# Binder notes: DAGKc domain-containing protein from Myxococcota

## The starting design and how it sits

The target is a DAGKc domain-containing protein from Myxococcota, and the sequence used here may be only one domain of it. Everything below, poses and outcomes alike, is a structure prediction model's opinion of the interface; none of it comes from a lab.

Target sequence: MSTLFTIMNPAAGGGRARECFGDARERIERAGIDLEVHETEGPGHAREIAREARQSGVSRFLAVGGDGTSFEVVDGIFGTGPGEPGDLSDDRPTPTLAMLPLGTGNSFLRDFDIDTTDLAIEAIARGRERSCDVIRVKHRDGVIHYINLLSIGFTADAGGLMNRRFKALGPAGYVLATVVCTARLKHPVFPMRLDGGDLDDRPAVLLSFSNSKFTGGTMMMAPAADVGDGELDVIRVGDLSRVGLLRTFPKIFTGKHVGEPGVEATRAKRVELEGLGELECMVDGEVIPLTLEALEVVPGALKVIA

The binder is a 73-residue minibinder that lays two helices across a helical face of the target.

Starting design: ELSEEEREEKLERLAERLFRKAEKFAENYEEMSPEERKEEMEMFLGAHKLLAEALFSNDDDILERLEEAVDAI

Computed backbone of the complex, before any changes:
């Protein structure tokens, strides 16, 4: 008997998740997979449910929702709560995660060409497990984990402004936030070392530390990323003018920004960040204030059903 | 007729004006009625679309339309 501990966000897709889940559940259960369903009640709850289940010995999870639900589940699986260290000698079975995208984004599954609900259900029924890396973030107040990307600079600024001021405008609000951030364009310095190398303290519009290719459902931030190669992709958008940024930004949707002057892509297993102070970070689409210290690839830490 | 450098310079000036209008919109947003927010957003999106077209085109007509759209905001 195969059982998936299911964490379901009924509000995903504007409530569509609740309407569509019944059919998906029947199809999955018909394939011989039992679902133990736990519904979330709001932001952060999926993380708490996943943490408690993992601590109780659960190793097989299904996240039902969008990128935010998947992020909380992953972070819950690998997080032990504030002030608790991760256990690097953990003898528990490698956790397995399936994802059923009934939210606004489906970034991680796109790396496997799973871009419809039907394909996701078929993958779950088939049960093929793929070894995937997880990125561990050490920050002043603890540790978090993600599977798509963490970005700082322009993208976090625009996301934060959207959330604080323009959320009621929907997608148009993000366009406005992006243009306002372009008008206020900053070139901060994010001192970093890749794999113990030389200090890189050049001004940058944004940095992305990507495990997978996509974010926000459709933005191909890191076209060369591979979720299972033991490395993360560092995308640096350098000291561009406002017009230069406007010309580069649309290319992110096809990954063609990496070929542009001022945009650099490299790979690393570990990133050390120095003296940043607290700043807004976009982590798998969620804006979180963090005092970053280090990012590191945890190779093969997760099995994904894809 | 404008040289490529002169065309680029004009585009940068129009973009700067649009950016300033966007900042004013953002500053006034909380004080605007829902109807005012919608009207201003529609004008802004129209101008932003023209700016995007101008970034990938050498059509001087688009620059003139962009200037008119920015002036109207």

Helix 1 of the binder carries a run of glutamates that face target arginines: E8 pairs with R247, E16 with R242, E23 with R184 and E30 with R165. Between them, F19 sits against T182, A183, R242 and L246, F25 against L176, and Y29 against F166 and L169. Helix 2 is greasier. M41 rests on L169, A172 and L176, L45 on V175, H48 on V175 and V179, and L51, L55 and F56 cover the stretch from L246 to P250.

Each mutant below is compared with the reference, meaning the best-ranked design so far. At the outset that is the starting design.

## The acidic edge of helix 1

The first mutant carries E12Y. In the reference, E12 makes only slight contact with the target's V243. E12Y likely makes the binder, relative to the reference, a looser binder, so the reference stays. The model does not settle Y12 into a definite position, and the contacts do not explain the drop.

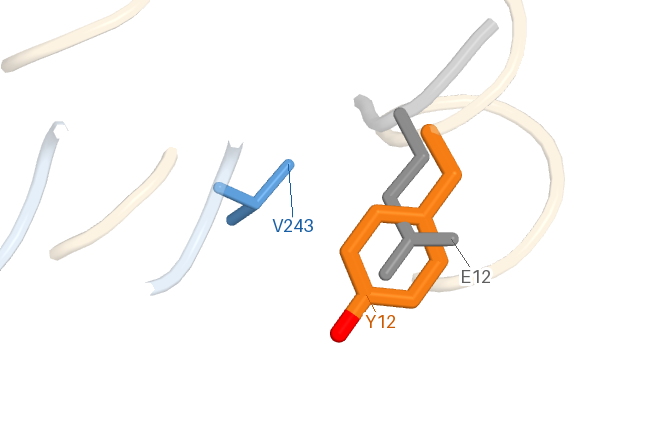
Close-up of E12Y in the binder, with the old side chain in gray, the new one in orange and the target's V243 in blue. In every panel, a dashed line is a polar contact in that particular model; the text follows the consensus of the predictions, so the two can differ.

The next mutation is E16W, one turn further along. E16 forms a salt bridge with the target's R242. Predicted effect: E16W in the binder weakens binding to the target, and the reference is unchanged. W16 has no reliable placement. Tryptophan carries no charge, so the likely cost is the lost partner for R242.

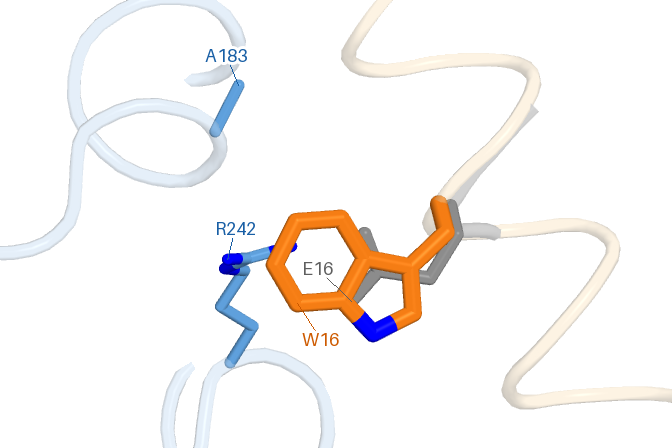
Close-up of E16W laid onto the earlier design's pose, with the target's A183 and R242.

E8W makes the same kind of swap near the start of the helix, where E8 forms a salt bridge with the target's R247. Predicted affinity class for E8W: compromised. The reference stays as it is. W8 is not placed with confidence either, and again a neutral side chain probably leaves an arginine without its acidic partner.

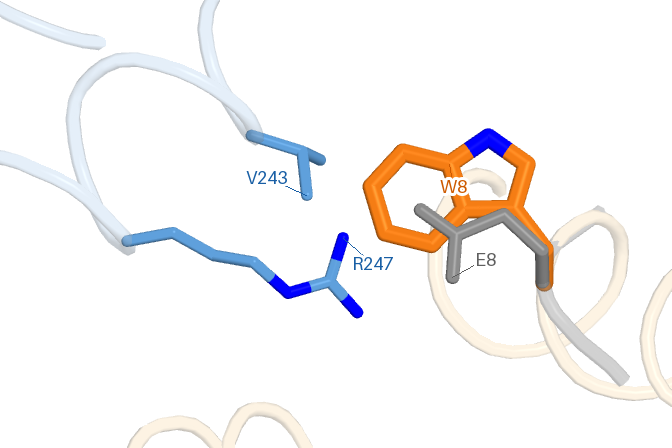
Close-up of E8W laid onto the earlier design's pose, with the target's V243 and R247.

## The middle of helix 1 and the facing part of helix 2

A26E changes a small residue in the middle of helix 1. A26 touches the target's V180, and its backbone hydrogen-bonds to R165. The likely effect of A26E is that binding gets neither stronger nor weaker, so the mutation is not carried forward. E26 now forms salt bridges with R165 and R184 and lies against L161, V180 and R184. Nearby, F25 reaches F166, while Y29 gives up L169 and hydrogen-bonds to the backbone of R165. The new charge pairs may be offset by what is given up around them.

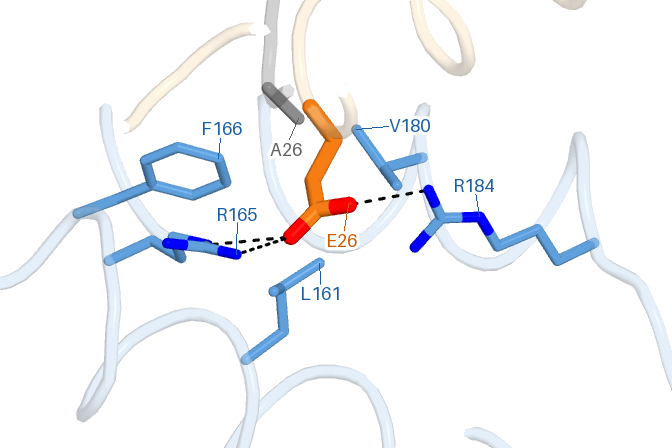
Close-up of A26E, with the target's L161, R165, F166, V180 and R184.

L45I is on helix 2, where L45 rests on the target's V175. The predicted binding call for L45I against the target is a loss, and the reference stays. The model gives I45 no dependable position. Leucine and isoleucine are equally greasy, so side-chain shape may matter here, though the contacts do not show how.

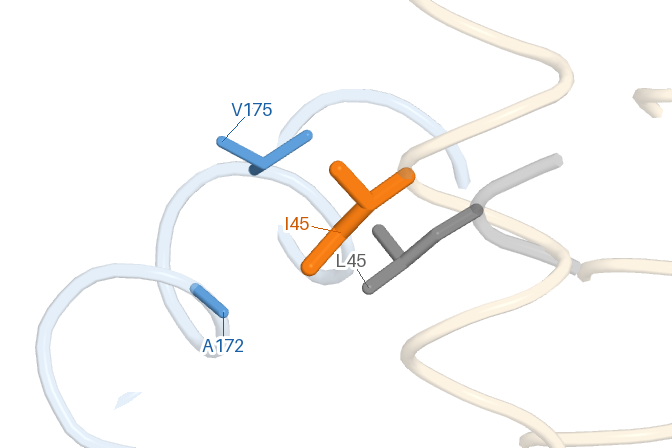
Close-up of L45I, with the target's A172 and V175.

F19L returns to helix 1. F19 lies against the target's T182, A183, R242 and L246. F19L likely makes the binder, relative to the reference, a tighter binder, and the F19L design becomes the new reference. L19 keeps all four contacts and adds V179. E23 moves from A183 to R184, and F56 loses its contact with R247. A smaller aliphatic side chain probably suits this mostly greasy patch.

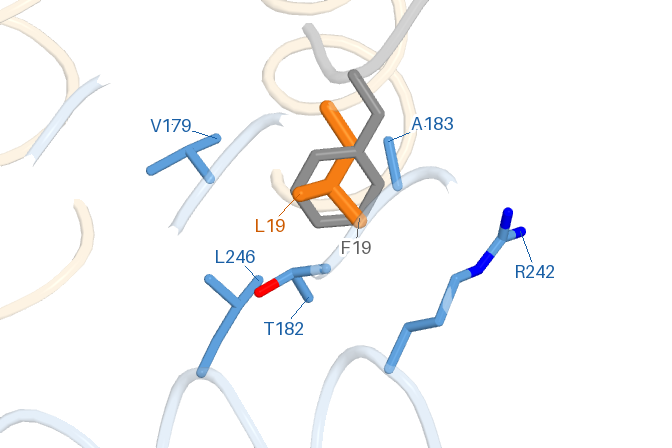
Close-up of F19L, with the target's V179, T182, A183, R242 and L246.

## Positions 25 to 27 of helix 1

F25N replaces an aromatic residue that sits against the target's L176. Predicted effect: F25N in the binder weakens binding to the target, and by a wide margin. The reference stays. N25 has no trustworthy pose. Asparagine is polar, which is likely a poor match for a greasy neighbor such as L176.

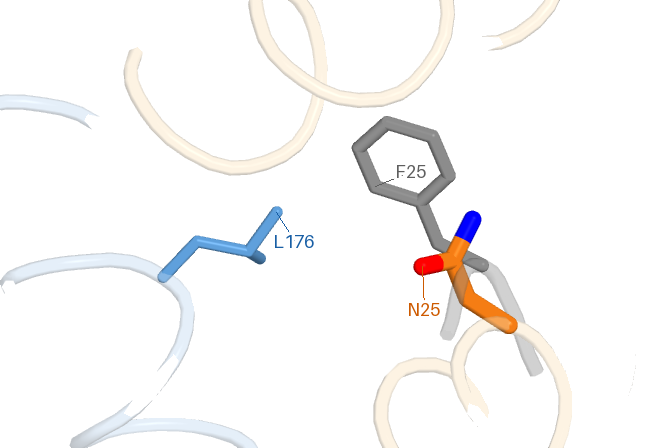
Close-up of F25N, with the target's L176.

A26D revisits position 26, this time on the F19L background. A26 still touches the target's V180, with its backbone hydrogen-bonded to R165. Predicted affinity class for A26D: improved. The design with F19L and A26D is now the reference. D26 forms salt bridges with R165 and R184 and keeps V180. F25 trades L176 for F166, and Y29 trades L169 for R165, also hydrogen-bonding to its backbone. Negative charge suits the two arginines, but E26 offers the same pairs, so aspartate's shorter side chain may also count.

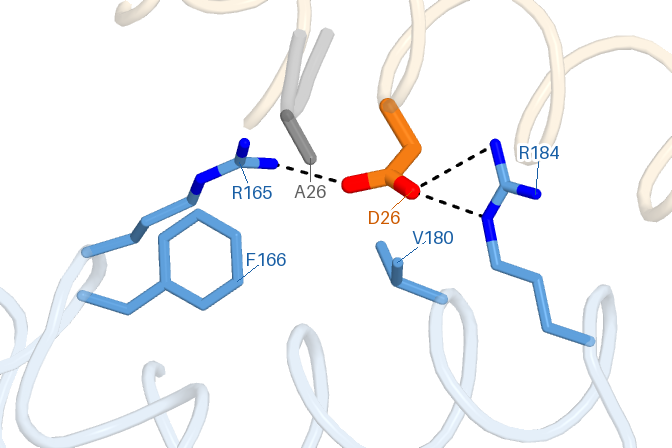
Close-up of A26D, with the target's R165, F166, V180 and R184.

F25Y keeps the ring at position 25 and adds a hydroxyl. In the current reference, F25 lies against the target's F166 and V180. The likely effect of F25Y is that binding gets weaker, and the reference stays. Y25 holds F166 and picks up L176 but loses V180, while M41 lets go of F166. As with N25, added polarity among greasy residues is a plausible cause.

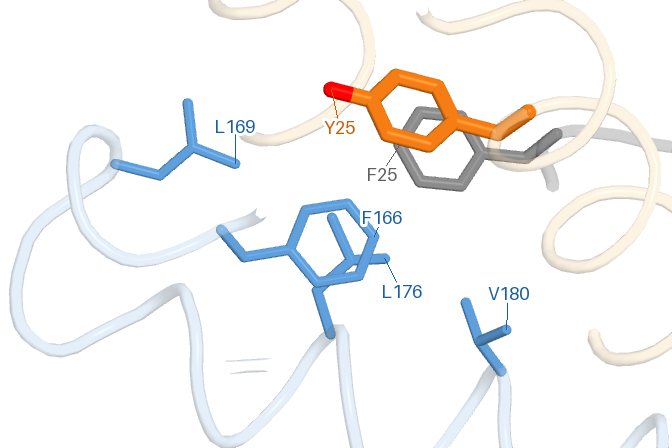
Close-up of F25Y, with the target's F166, L169, L176 and V180.

E27R reverses a charge next door. E27 only grazes the target's R184 in this reference. The predicted binding call for E27R against the target is no change, so the mutation is dropped. R27 has no lasting contact with the target. Since E27 contributes little here, its replacement probably has little to lose.

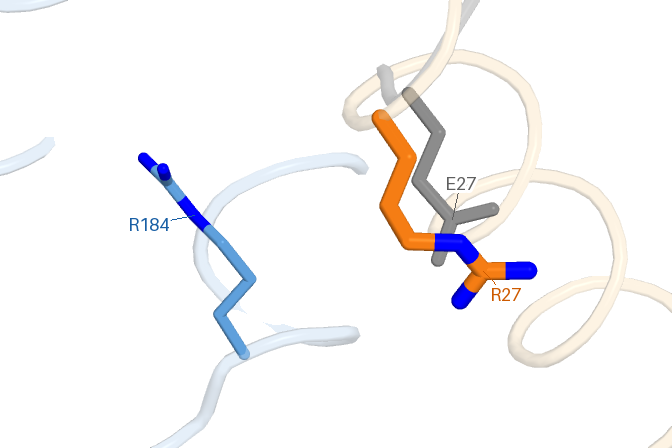
Close-up of E27R, with the target's R184.

## The P250 end of helix 2 and the R184 side of helix 1

A52Q lengthens a small residue on helix 2 that touches the target's P250. A52Q likely makes the binder, relative to the reference, a tighter binder, and it joins F19L and A26D in the new reference. Q52 stays on P250, and E23 on helix 1 regains contact with R184. Glutamine's longer side chain may help, but these contacts alone hardly explain the gain.

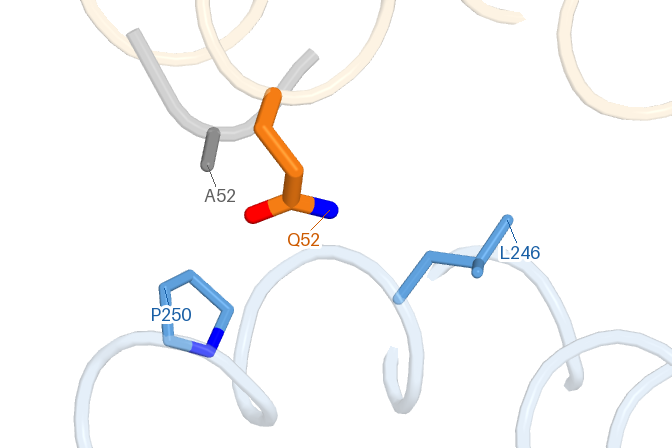
Close-up of A52Q, with the target's L246 and P250.

The next mutant combines A22L and E27F. A22 lightly touches the target's V179, V180 and A183, and E27 now forms a salt bridge with R184. Predicted effect: A22L with E27F in the binder weakens binding to the target, and the reference stays. L22 lies on V179, but F27 finds no stable contact. E23 shifts from R184 to A183 and R242, D26 loses its backbone hydrogen bond to R165, and F44 leaves L176. The lost salt bridge at position 27 may contribute, though the pair cannot be separated.

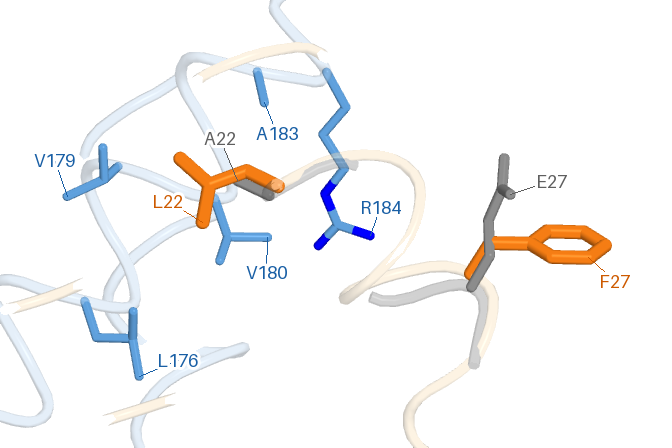
Close-up of A22L and E27F, with the target's L176, V179, V180, A183 and R184.

E23I takes away a charge that forms a salt bridge with the target's R184. Predicted affinity class for E23I: unaltered. The reference keeps E23. I23 rests on A183 and R184 instead, so greasy contact may roughly make up for the lost ion pair.

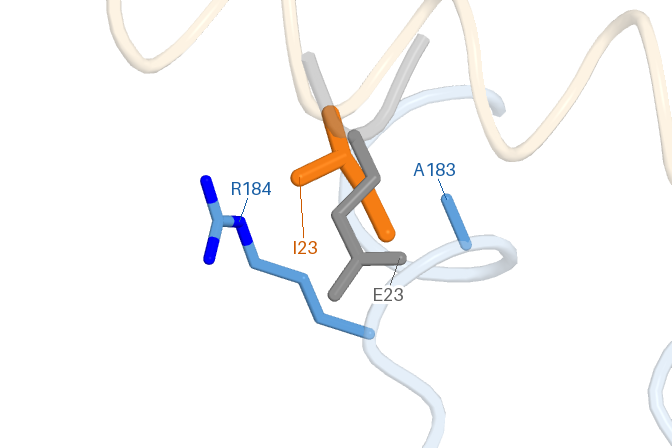
Close-up of E23I, with the target's A183 and R184.

Another double mutant pairs E27D with L55M. E27 forms a salt bridge with the target's R184, and L55 lies against R247. The likely effect of E27D with L55M is that binding gets stronger, and both mutations enter the reference. D27 keeps its salt bridge, and M55 touches L246 as well as R247. The backbone of E23 gains a hydrogen bond to R184, D26 also contacts R184, and L51 loses L246. The wider reach of M55 may help, but the two mutations are not tested apart.

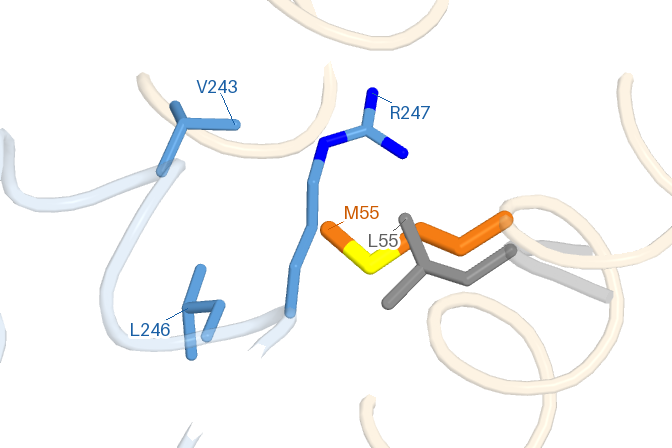
Close-up of L55M, from the mutant that also carries E27D, with the target's V243, L246 and R247.

## E16 and the L176 contact

E16D shortens the acid that pairs with the target's R242 and also touches V243. The predicted binding call for E16D against the target is no change, so E16 stays in the reference. D16 keeps the salt bridge and loses V243. Preserving the negative charge is probably what matters most here.

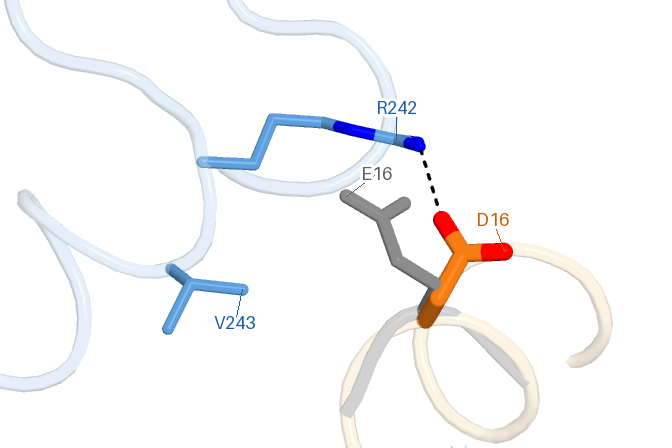
Close-up of E16D, with the target's R242 and V243.

M43K and F44I come together on helix 2. M43 has no steady contact with the target, and F44 lies against L176. M43K with F44I likely makes the binder, relative to the reference, a tighter binder, and both are carried forward. K43 still has no steady contact, and I44 stays on L176. Elsewhere L45 loses A172 and H48 loses V175, so the contacts do not explain the gain or show which mutation brings it.

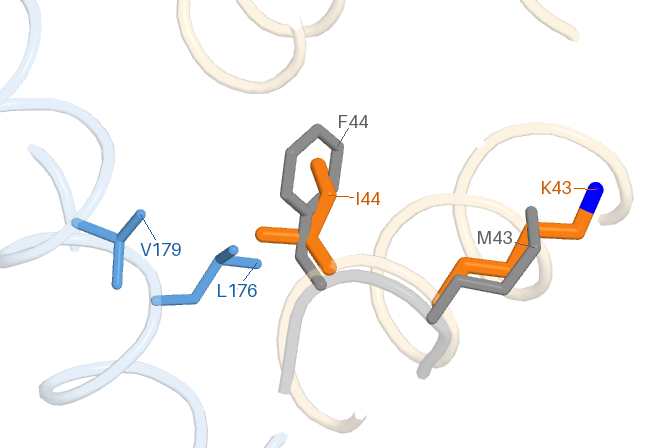
Close-up of F44I and M43K, with the target's L176 and V179.

## The final design

The overall best is this last reference, with F19L, A26D, A52Q, E27D, L55M, M43K and F44I. It is predicted to bind far better than the starting design, through an interface the model places with confidence.

Final design: ELSEEEREEKLERLAERLLRKAEKFDDNYEEMSPEERKEEMEKILGAHKLLQEAMFSNDDDILERLEEAVDAI

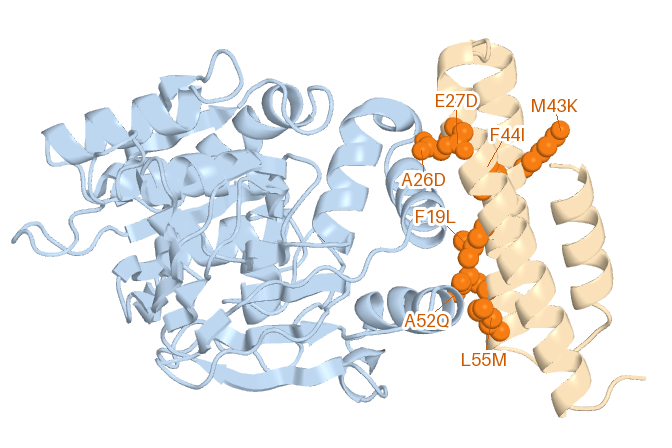
The whole final complex, with the target in pale blue, the binder in pale orange and the side chains that differ from the start as orange spheres.

## What this target wants from a binder

The predictions favor acids on helix 1 facing the target's arginines. E8 meets R247, E16 meets R242, and D26 and D27 meet R184, with D26 also reaching R165. Tryptophan is predicted to hurt at 8 and 16, while aspartate is tolerated at 16. The rule is not absolute: isoleucine at 23 is predicted to cost nothing, and so is arginine at 27 while that position barely contributes.

Between the acids, the target wants greasy side chains of the right shape. Position 25 favors phenylalanine over tyrosine and, by a wide margin, over asparagine. Position 19 favors leucine over phenylalanine, and position 45 favors leucine over isoleucine. Isoleucine at 44 and methionine at 55 appear in improved designs, but each arrives with a partner, so their own value is unproven. Glutamine at 52 is favored by itself, and in the final model its side chain hydrogen-bonds to the backbone of L246.

The main things to avoid are polar groups at 25, neutral aromatics in place of the acids at 8 and 16, and tyrosine at 12.